The target is the Activator of Hsp90 ATPase homologue 1/2-like C-terminal domain-containing protein, or possibly one domain of it. The site combines a helical surface with loops rich in proline and acidic residues.

Target sequence: MAADPVERAIFGEITLTAGLDEVWAAWTTEEGVKSFFAPDCRIALEPDGPYEIYFNPDAPAGQRGGEGLRVLAFQPKKMLSFTWNAPPTLPEVRGQQTHVILRFYEVGAESTRVTLRHDGWGEGGQWDEAFEYFESAWNIVVLPRLRYRFKHGPVNWENPPDLTDG

Starting minibinder, 76 residues: NKNRKKKSTRKLKFKGKDYRIDSDLNGDVITHKLIDDKTGEVLLTKEQKVKSDKYLKLYQFYFWVDAVIELKRRAR

The two are predicted to dock like this:
């Protein structure tokens, strides 16, 4: 079969020295999310529950980051999916949602692999800017912070790590 | 506090060249700059309003993502 002119997607993958239950909790509870993802959040793990991630503590409502985001589906300790949106600086596409799918694999008693797929992208203009932004952000900020969290403990948001594996 | 002053600098190496990010809080505004460390050329600037000096390094991290994207665009 010829290669599909397929909807572009962002991929990430990380293996953590931590058990499946702890890694699942990091993504699915407010305490877990605040330990690596952002300083504040609003999370309810239920269909169409909020999955809001507030990256910018000083911004007014609507400009704090991942606002209006919802849980799409989940299978406990196997899969979590939620909507995502463009950052506030890209208003032409921020009102349209993309989606993230995380999958969790127990590869040992203290070893968990997480894969990330982020798709639902439009094309052109601010869609291209949003795609470029998150292609970097997942892999050079979010997933490295998750690794840091399981190696060194929760992120101190006033003095976050440089992510050089210290 | 309108008297706030705080600075943070982060080094960034991209394709063998040295850059830095200077983030300067003055009053209630942080100015982030991506600078070619050899020439002093400012390649990208972003400002943001803040309520404290607590999160200067956090916001600098977010600008660092913007900086990486900018350098990739210039390399095309």
């Amino acid at each position: 079969m010829a290669a599909d002119p397929v909807e572009r997607a962002i991929f990430g993958e990380i293996t953590l020295t931590a058990g499946l239950d702890e890694v699942w909790a990091a993504w699915t509870t407010e305490e877990g999310v605040k330990s690596f993802f952002a300083p504040d959040c609003r999370i309810a793990l239920e269909p169409d529950g909020p999955y809001e991630i507030y990256f910018n503590p000083d911004a007014p409502a609507g400009q704090r980051g991942g606002e209006g985001l919802r849980v799409l589906a989940f299978q406990p300790k196997k899969m979590l999916s939620f909507t995502w949106n463009a950052p506030p600086t890209l208003p032409e596409v921020r009102g349209q949602q993309t989606h993230v799918i995380l999958r969790f694999y127990e590869v040992g008693a203290e070893s968990t692999r997480v894969t990330l797929r982020h798709d639902g992208w439009g094309e052109g203009g601010q869609w291209d800017e949003a795609f470029e932004y998150f292609e970097s952000a997942w892999n050079i900020v979010v997933l490295p912070r998750l690794r840091y969290r399981f190696k060194h403990g929760p992120v101190n948001w006033e003095n976050p790590p440089d992510l050089t594996d210290g | 506090n309108k008297n706030r002053k705080k600075k943070s600098t982060r080094k960034l190496k991209f394709k063998g060249k040295d850059y830095r990010i200077d983030s300067d809080l003055n009053g209630d505004v942080i100015t982030h700059k991506l600078i070619d460390d050899k020439t002093g050329e400012v390649l990208l600037t972003k400002e943001q309003k803040v309520k404290s000096d607590k999160y200067l390094k956090l916001y600098q991290f977010y600008f660092w993502v913007d900086a990486v994207i900018e350098l990739k665009r210039r390399a095309r």

All structures and binding effects here are predicted by computation, not measured in a laboratory. Each step mutates the binder and compares the variant with the reference, the best design so far.

## Step 1: Tyr59 to Ala

Problem: Is the Tyr59 to Ala variant a stronger or weaker binder than the reference?

Solution: Neither; it is predicted to be about on par. Tyr59, in the binder's helix, lies against target Asn56, Pro57 and Asp58, hydrogen-bonding to Asn56 and Asp58. Alanine loses all this, but new contacts elsewhere may compensate, including a backbone hydrogen bond from binder Ser52 to Asp58.

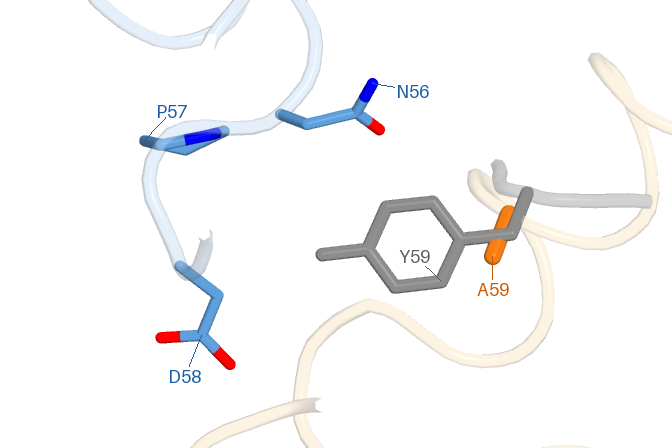
Tyr59 to Ala, with the old side chain gray, the new one orange, and target Asn56, Pro57 and Asp58 blue. Throughout, dashed lines are the polar contacts of just the one model drawn; some don't hold up in repeat predictions, and the text doesn't count them.

## Step 2: Tyr59 to Thr

Problem: Would you keep Tyr59 to Thr or drop it?

Solution: Drop it; predicted binding suffers. Like alanine, threonine makes no lasting target contact, and here binder Lys51 and Ile69 also lose some packing. Its branched side chain may suit the helix less well than alanine does.

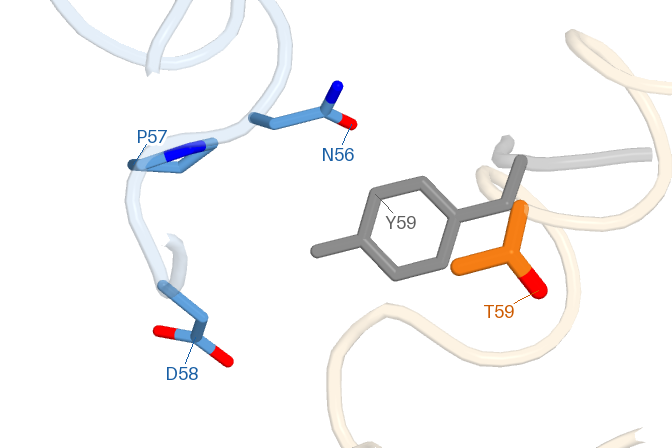
Tyr59 to Thr beside target Asn56, Pro57 and Asp58.

## Step 3: Lys57 to Met

Problem: How would you characterise the outcome of Lys57 to Met?

Solution: Predicted binding is severely impaired. From the binder's helix, Lys57 hydrogen-bonds to target Asn159 and rests against Pro160. Methionine has similar reach but cannot donate that bond, a possible cause, although the variant cannot be placed reliably on the target.

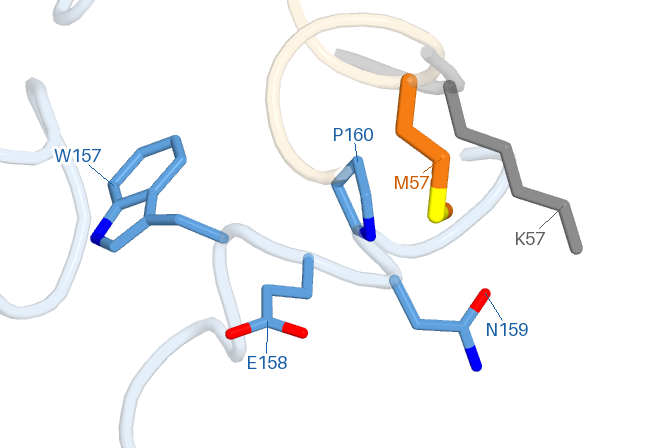
Lys57 to Met, overlaid on the reference pose, with target Trp157, Glu158, Asn159 and Pro160.

## Step 4: Ile69 to Val

Problem: Would the Ile69 to Val variant bind better or worse?

Solution: Better in the prediction, so it becomes the reference. In the binder's helix, isoleucine touches target Glu132, Tyr133 and Ser136, whereas valine touches only Glu132. The smaller side chain may let the binder settle differently: its Lys54 gains a salt bridge with target Glu158, and its Lys72 a hydrogen bond to Ser136.

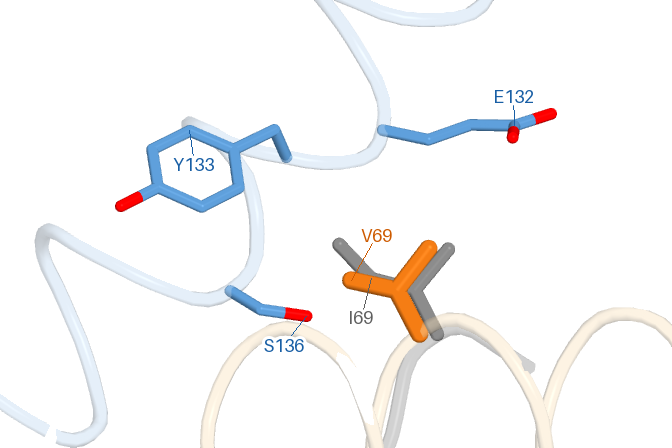
Ile69 to Val beside target Glu132, Tyr133 and Ser136.

## Step 5: Lys54 to His

Problem: Does Lys54 to His make a stronger or weaker binder?

Solution: Weaker, as modelled. At this binder loop position, histidine still touches target Glu158 but loses the salt bridge, probably because it is shorter and mostly uncharged.

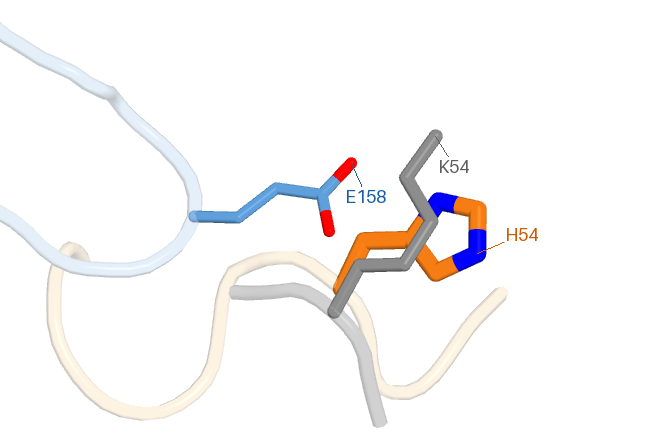
Lys54 to His beside target Glu158.

## Step 6: Tyr55 to Thr

Problem: Would you keep Tyr55 to Thr or drop it?

Solution: Drop it; predicted binding suffers badly. Tyr55, in the binder's loop, nestles against target Pro57, Trp157 and Glu158. Threonine is probably too small to replace the ring, though the variant's placement is too uncertain to assign contacts.

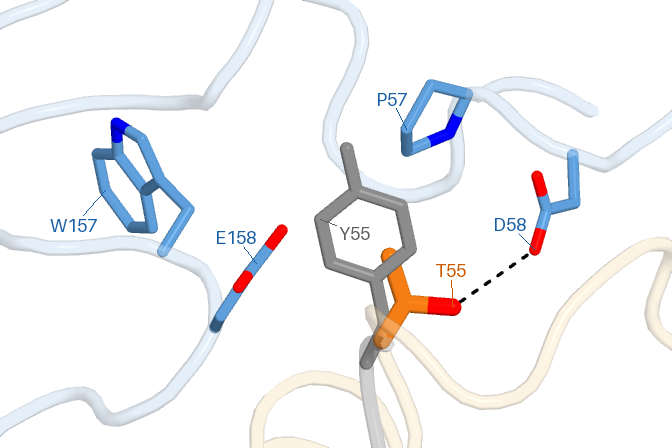
Tyr55 to Thr with target Pro57, Asp58, Trp157 and Glu158.

## Step 7: Lys54 to Arg

Problem: What does Lys54 to Arg do to binding?

Solution: Predicted binding is essentially unchanged, and lysine stays. Arginine preserves both the packing and the salt bridge with target Glu158, suggesting that either long, positive side chain serves.

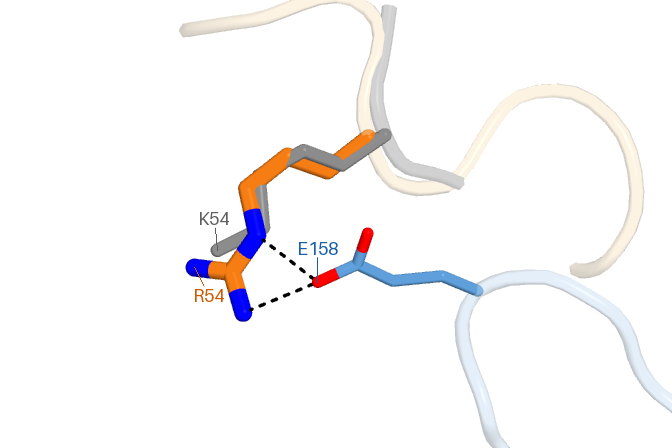
Lys54 to Arg beside target Glu158.

## Step 8: Tyr55 to Asn

Problem: Would the Tyr55 to Asn variant bind better or worse?

Solution: Far worse than the reference, by prediction. Asparagine hydrogen-bonds to target Asp58 but gives up the ring's contacts with Pro57, Trp157 and Glu158. The polar bond seems a poor substitute for that broad packing.

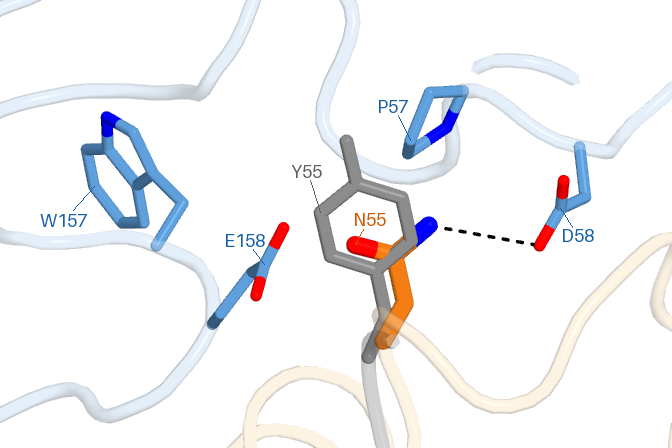
Tyr55 to Asn with target Pro57, Asp58, Trp157 and Glu158.

## Step 9: Tyr55 to Phe

Problem: Is the Tyr55 to Phe variant stronger or weaker?

Solution: Neither; computed binding is about level, and tyrosine stays. Phenylalanine lacks only the hydroxyl and still meets target Pro57, Trp157 and Glu158, which points to the ring as the useful part.

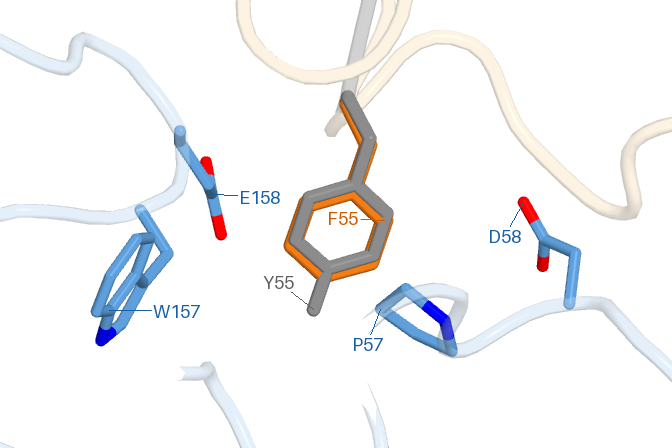
Tyr55 to Phe with target Pro57, Asp58, Trp157 and Glu158.

## Step 10: Arg73 to Glu

Problem: Would you keep Arg73 to Glu or drop it?

Solution: Drop it; expected binding falls sharply. Arg73, in the binder's helix, forms a salt bridge with target Glu132. The mutation puts a negative charge beside that acid, likely turning attraction into repulsion.

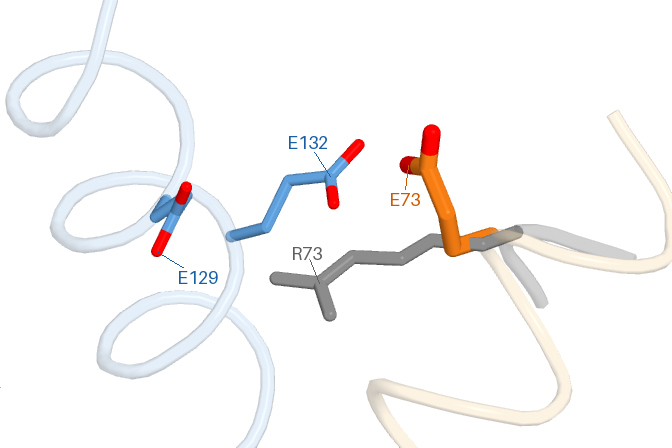
Arg73 to Glu beside target Glu129 and Glu132.

## Step 11: Tyr62 to Gln

Problem: How would you characterise the outcome of Tyr62 to Gln?

Solution: Predicted binding improves, and Gln62 joins Val69 in the reference. At this binder helix position, tyrosine leans on target Phe55 and hydrogen-bonds to its backbone. Glutamine keeps only the bond. The ring appears dispensable here, but the contacts do not explain the gain.

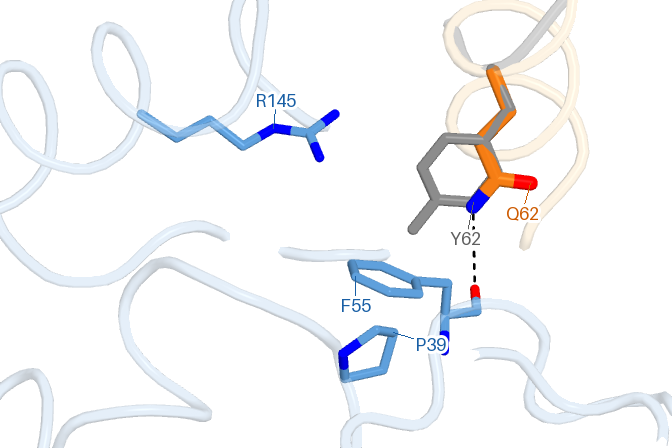
Tyr62 to Gln with target Pro39, Phe55 and Arg145.

## Step 12: Tyr59 to Gln

Problem: Would the Tyr59 to Gln variant bind better or worse?

Solution: Worse, as modelled. Glutamine keeps a hydrogen bond to target Asn56 but loses Pro57 and Asp58. Since alanine loses these without penalty in an earlier reference, the missing contacts alone do not explain the decline.

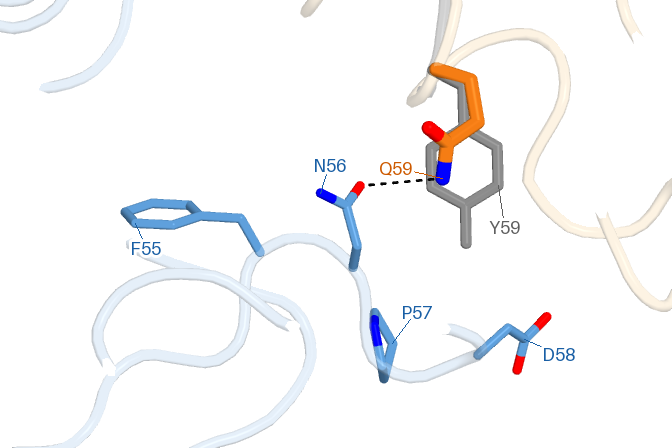
Tyr59 to Gln with target Phe55, Asn56, Pro57 and Asp58.

## Step 13: Lys54 to Tyr

Problem: Does Lys54 to Tyr make a stronger or weaker binder?

Solution: Much weaker, by prediction. In this reference, binder Lys54 touches target Glu158 without a salt bridge. A bulky, neutral ring may suit that acidic neighbour poorly, but no dependable bound arrangement emerges to support the idea.

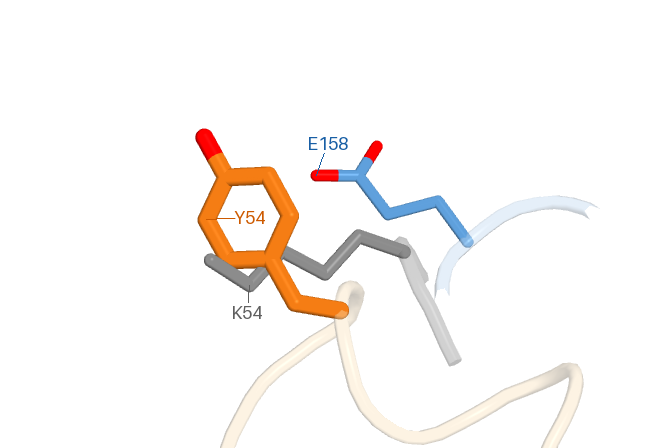
Lys54 to Tyr, overlaid on the reference pose, with target Glu158.

## Step 14: Tyr59 to Leu

Problem: Would you keep Tyr59 to Leu or drop it?

Solution: Drop it; computed binding suffers. Leucine touches only target Asn56, and its side chain cannot hydrogen-bond. A greasy group larger than alanine may sit awkwardly against this polar loop, despite new contacts from binder Ser52 and Tyr55.

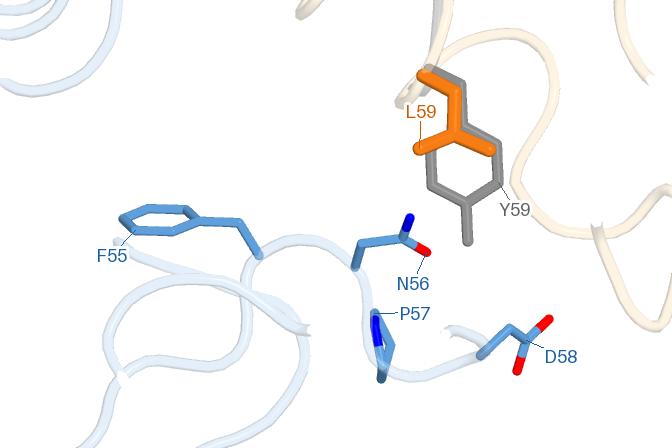
Tyr59 to Leu with target Phe55, Asn56, Pro57 and Asp58.

## Step 15: Lys54 to Glu

Problem: What does Lys54 to Glu do to binding?

Solution: Predicted binding is greatly impaired. The mutation reverses the charge where lysine meets target Glu158. Repulsion is plausible, although the modelled complex is too uncertain to show it.

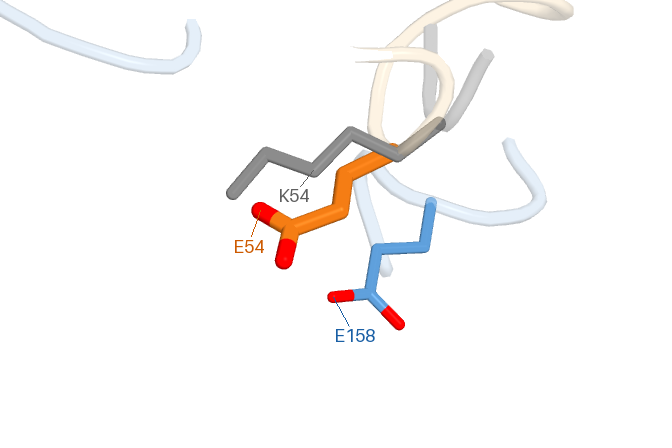
Lys54 to Glu with target Glu158.

## Step 16: Arg10 to Met

Problem: Would the Arg10 to Met variant bind better or worse?

Solution: Better in the prediction, so Met10 is carried forward. This binder strand position trades a salt bridge with target Asp162 for packing against Thr164. Binder Lys57 and Phe61 gain contact with target Pro160, and binder Leu58 with Pro57, while Phe61 leaves target Val141. The added packing may outweigh the lost charge pair.

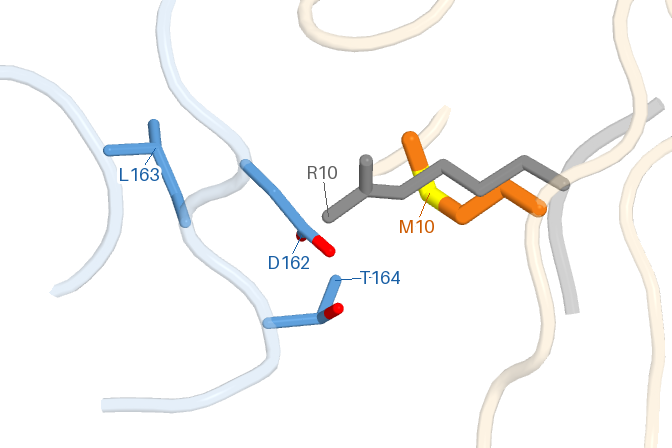
Arg10 to Met beside target Asp162, Leu163 and Thr164.

## Step 17: Tyr55 to Ala

Problem: Is the Tyr55 to Ala variant stronger or weaker?

Solution: Far weaker, as computed. Alanine loses hold of target Pro57, Trp157 and Glu158. Nearby in the binder, Lys54 loses its salt bridge with Glu158, Leu58 its contact with Pro57, and Tyr59 its hydrogen bond to Asn56, suggesting that the ring also steadies its neighbours.

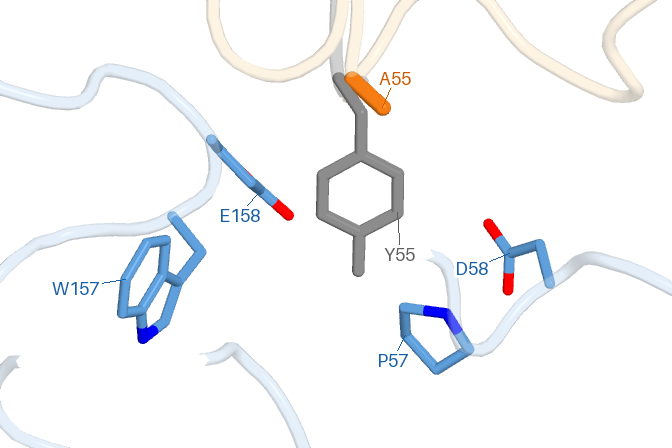
Tyr55 to Ala with target Pro57, Asp58, Trp157 and Glu158.

## What this target wants

The best design combines Ile69 to Val, Tyr62 to Gln and Arg10 to Met, and is predicted to bind far better than the start, with a confidently modelled interface.

Final sequence: NKNRKKKSTMKLKFKGKDYRIDSDLNGDVITHKLIDDKTGEVLLTKEQKVKSDKYLKLYQFQFWVDAVVELKRRAR

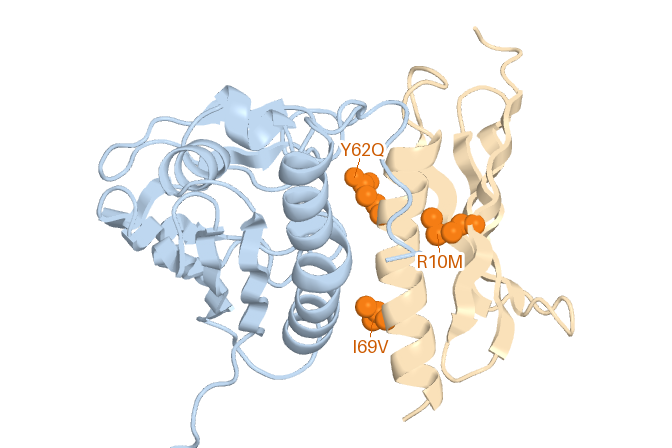
The final complex, with the target pale blue, the binder pale orange and the mutated side chains as orange spheres.

In the binder's loop, the predictions favor an aromatic ring at 55, against target Pro57 and Trp157, and lysine or arginine at 54, beside target Glu158. Along the binder's helix, they favor Lys57 by target Asn159, glutamine at 62 by the Phe55 backbone, and compact Val69 and positive Arg73 by Glu132. Methionine is preferred to arginine at binder position 10. Binder Leu58, Phe61, Trp64, Val65 and Val68 supply hydrophobic packing, though no mutation tests them.

The predictions argue against small side chains at 55, acids at 54 or 73, histidine or tyrosine at 54, and methionine at 57. Position 59 is subtler: alanine matches tyrosine where tested, but threonine, glutamine and leucine are all expected to weaken binding.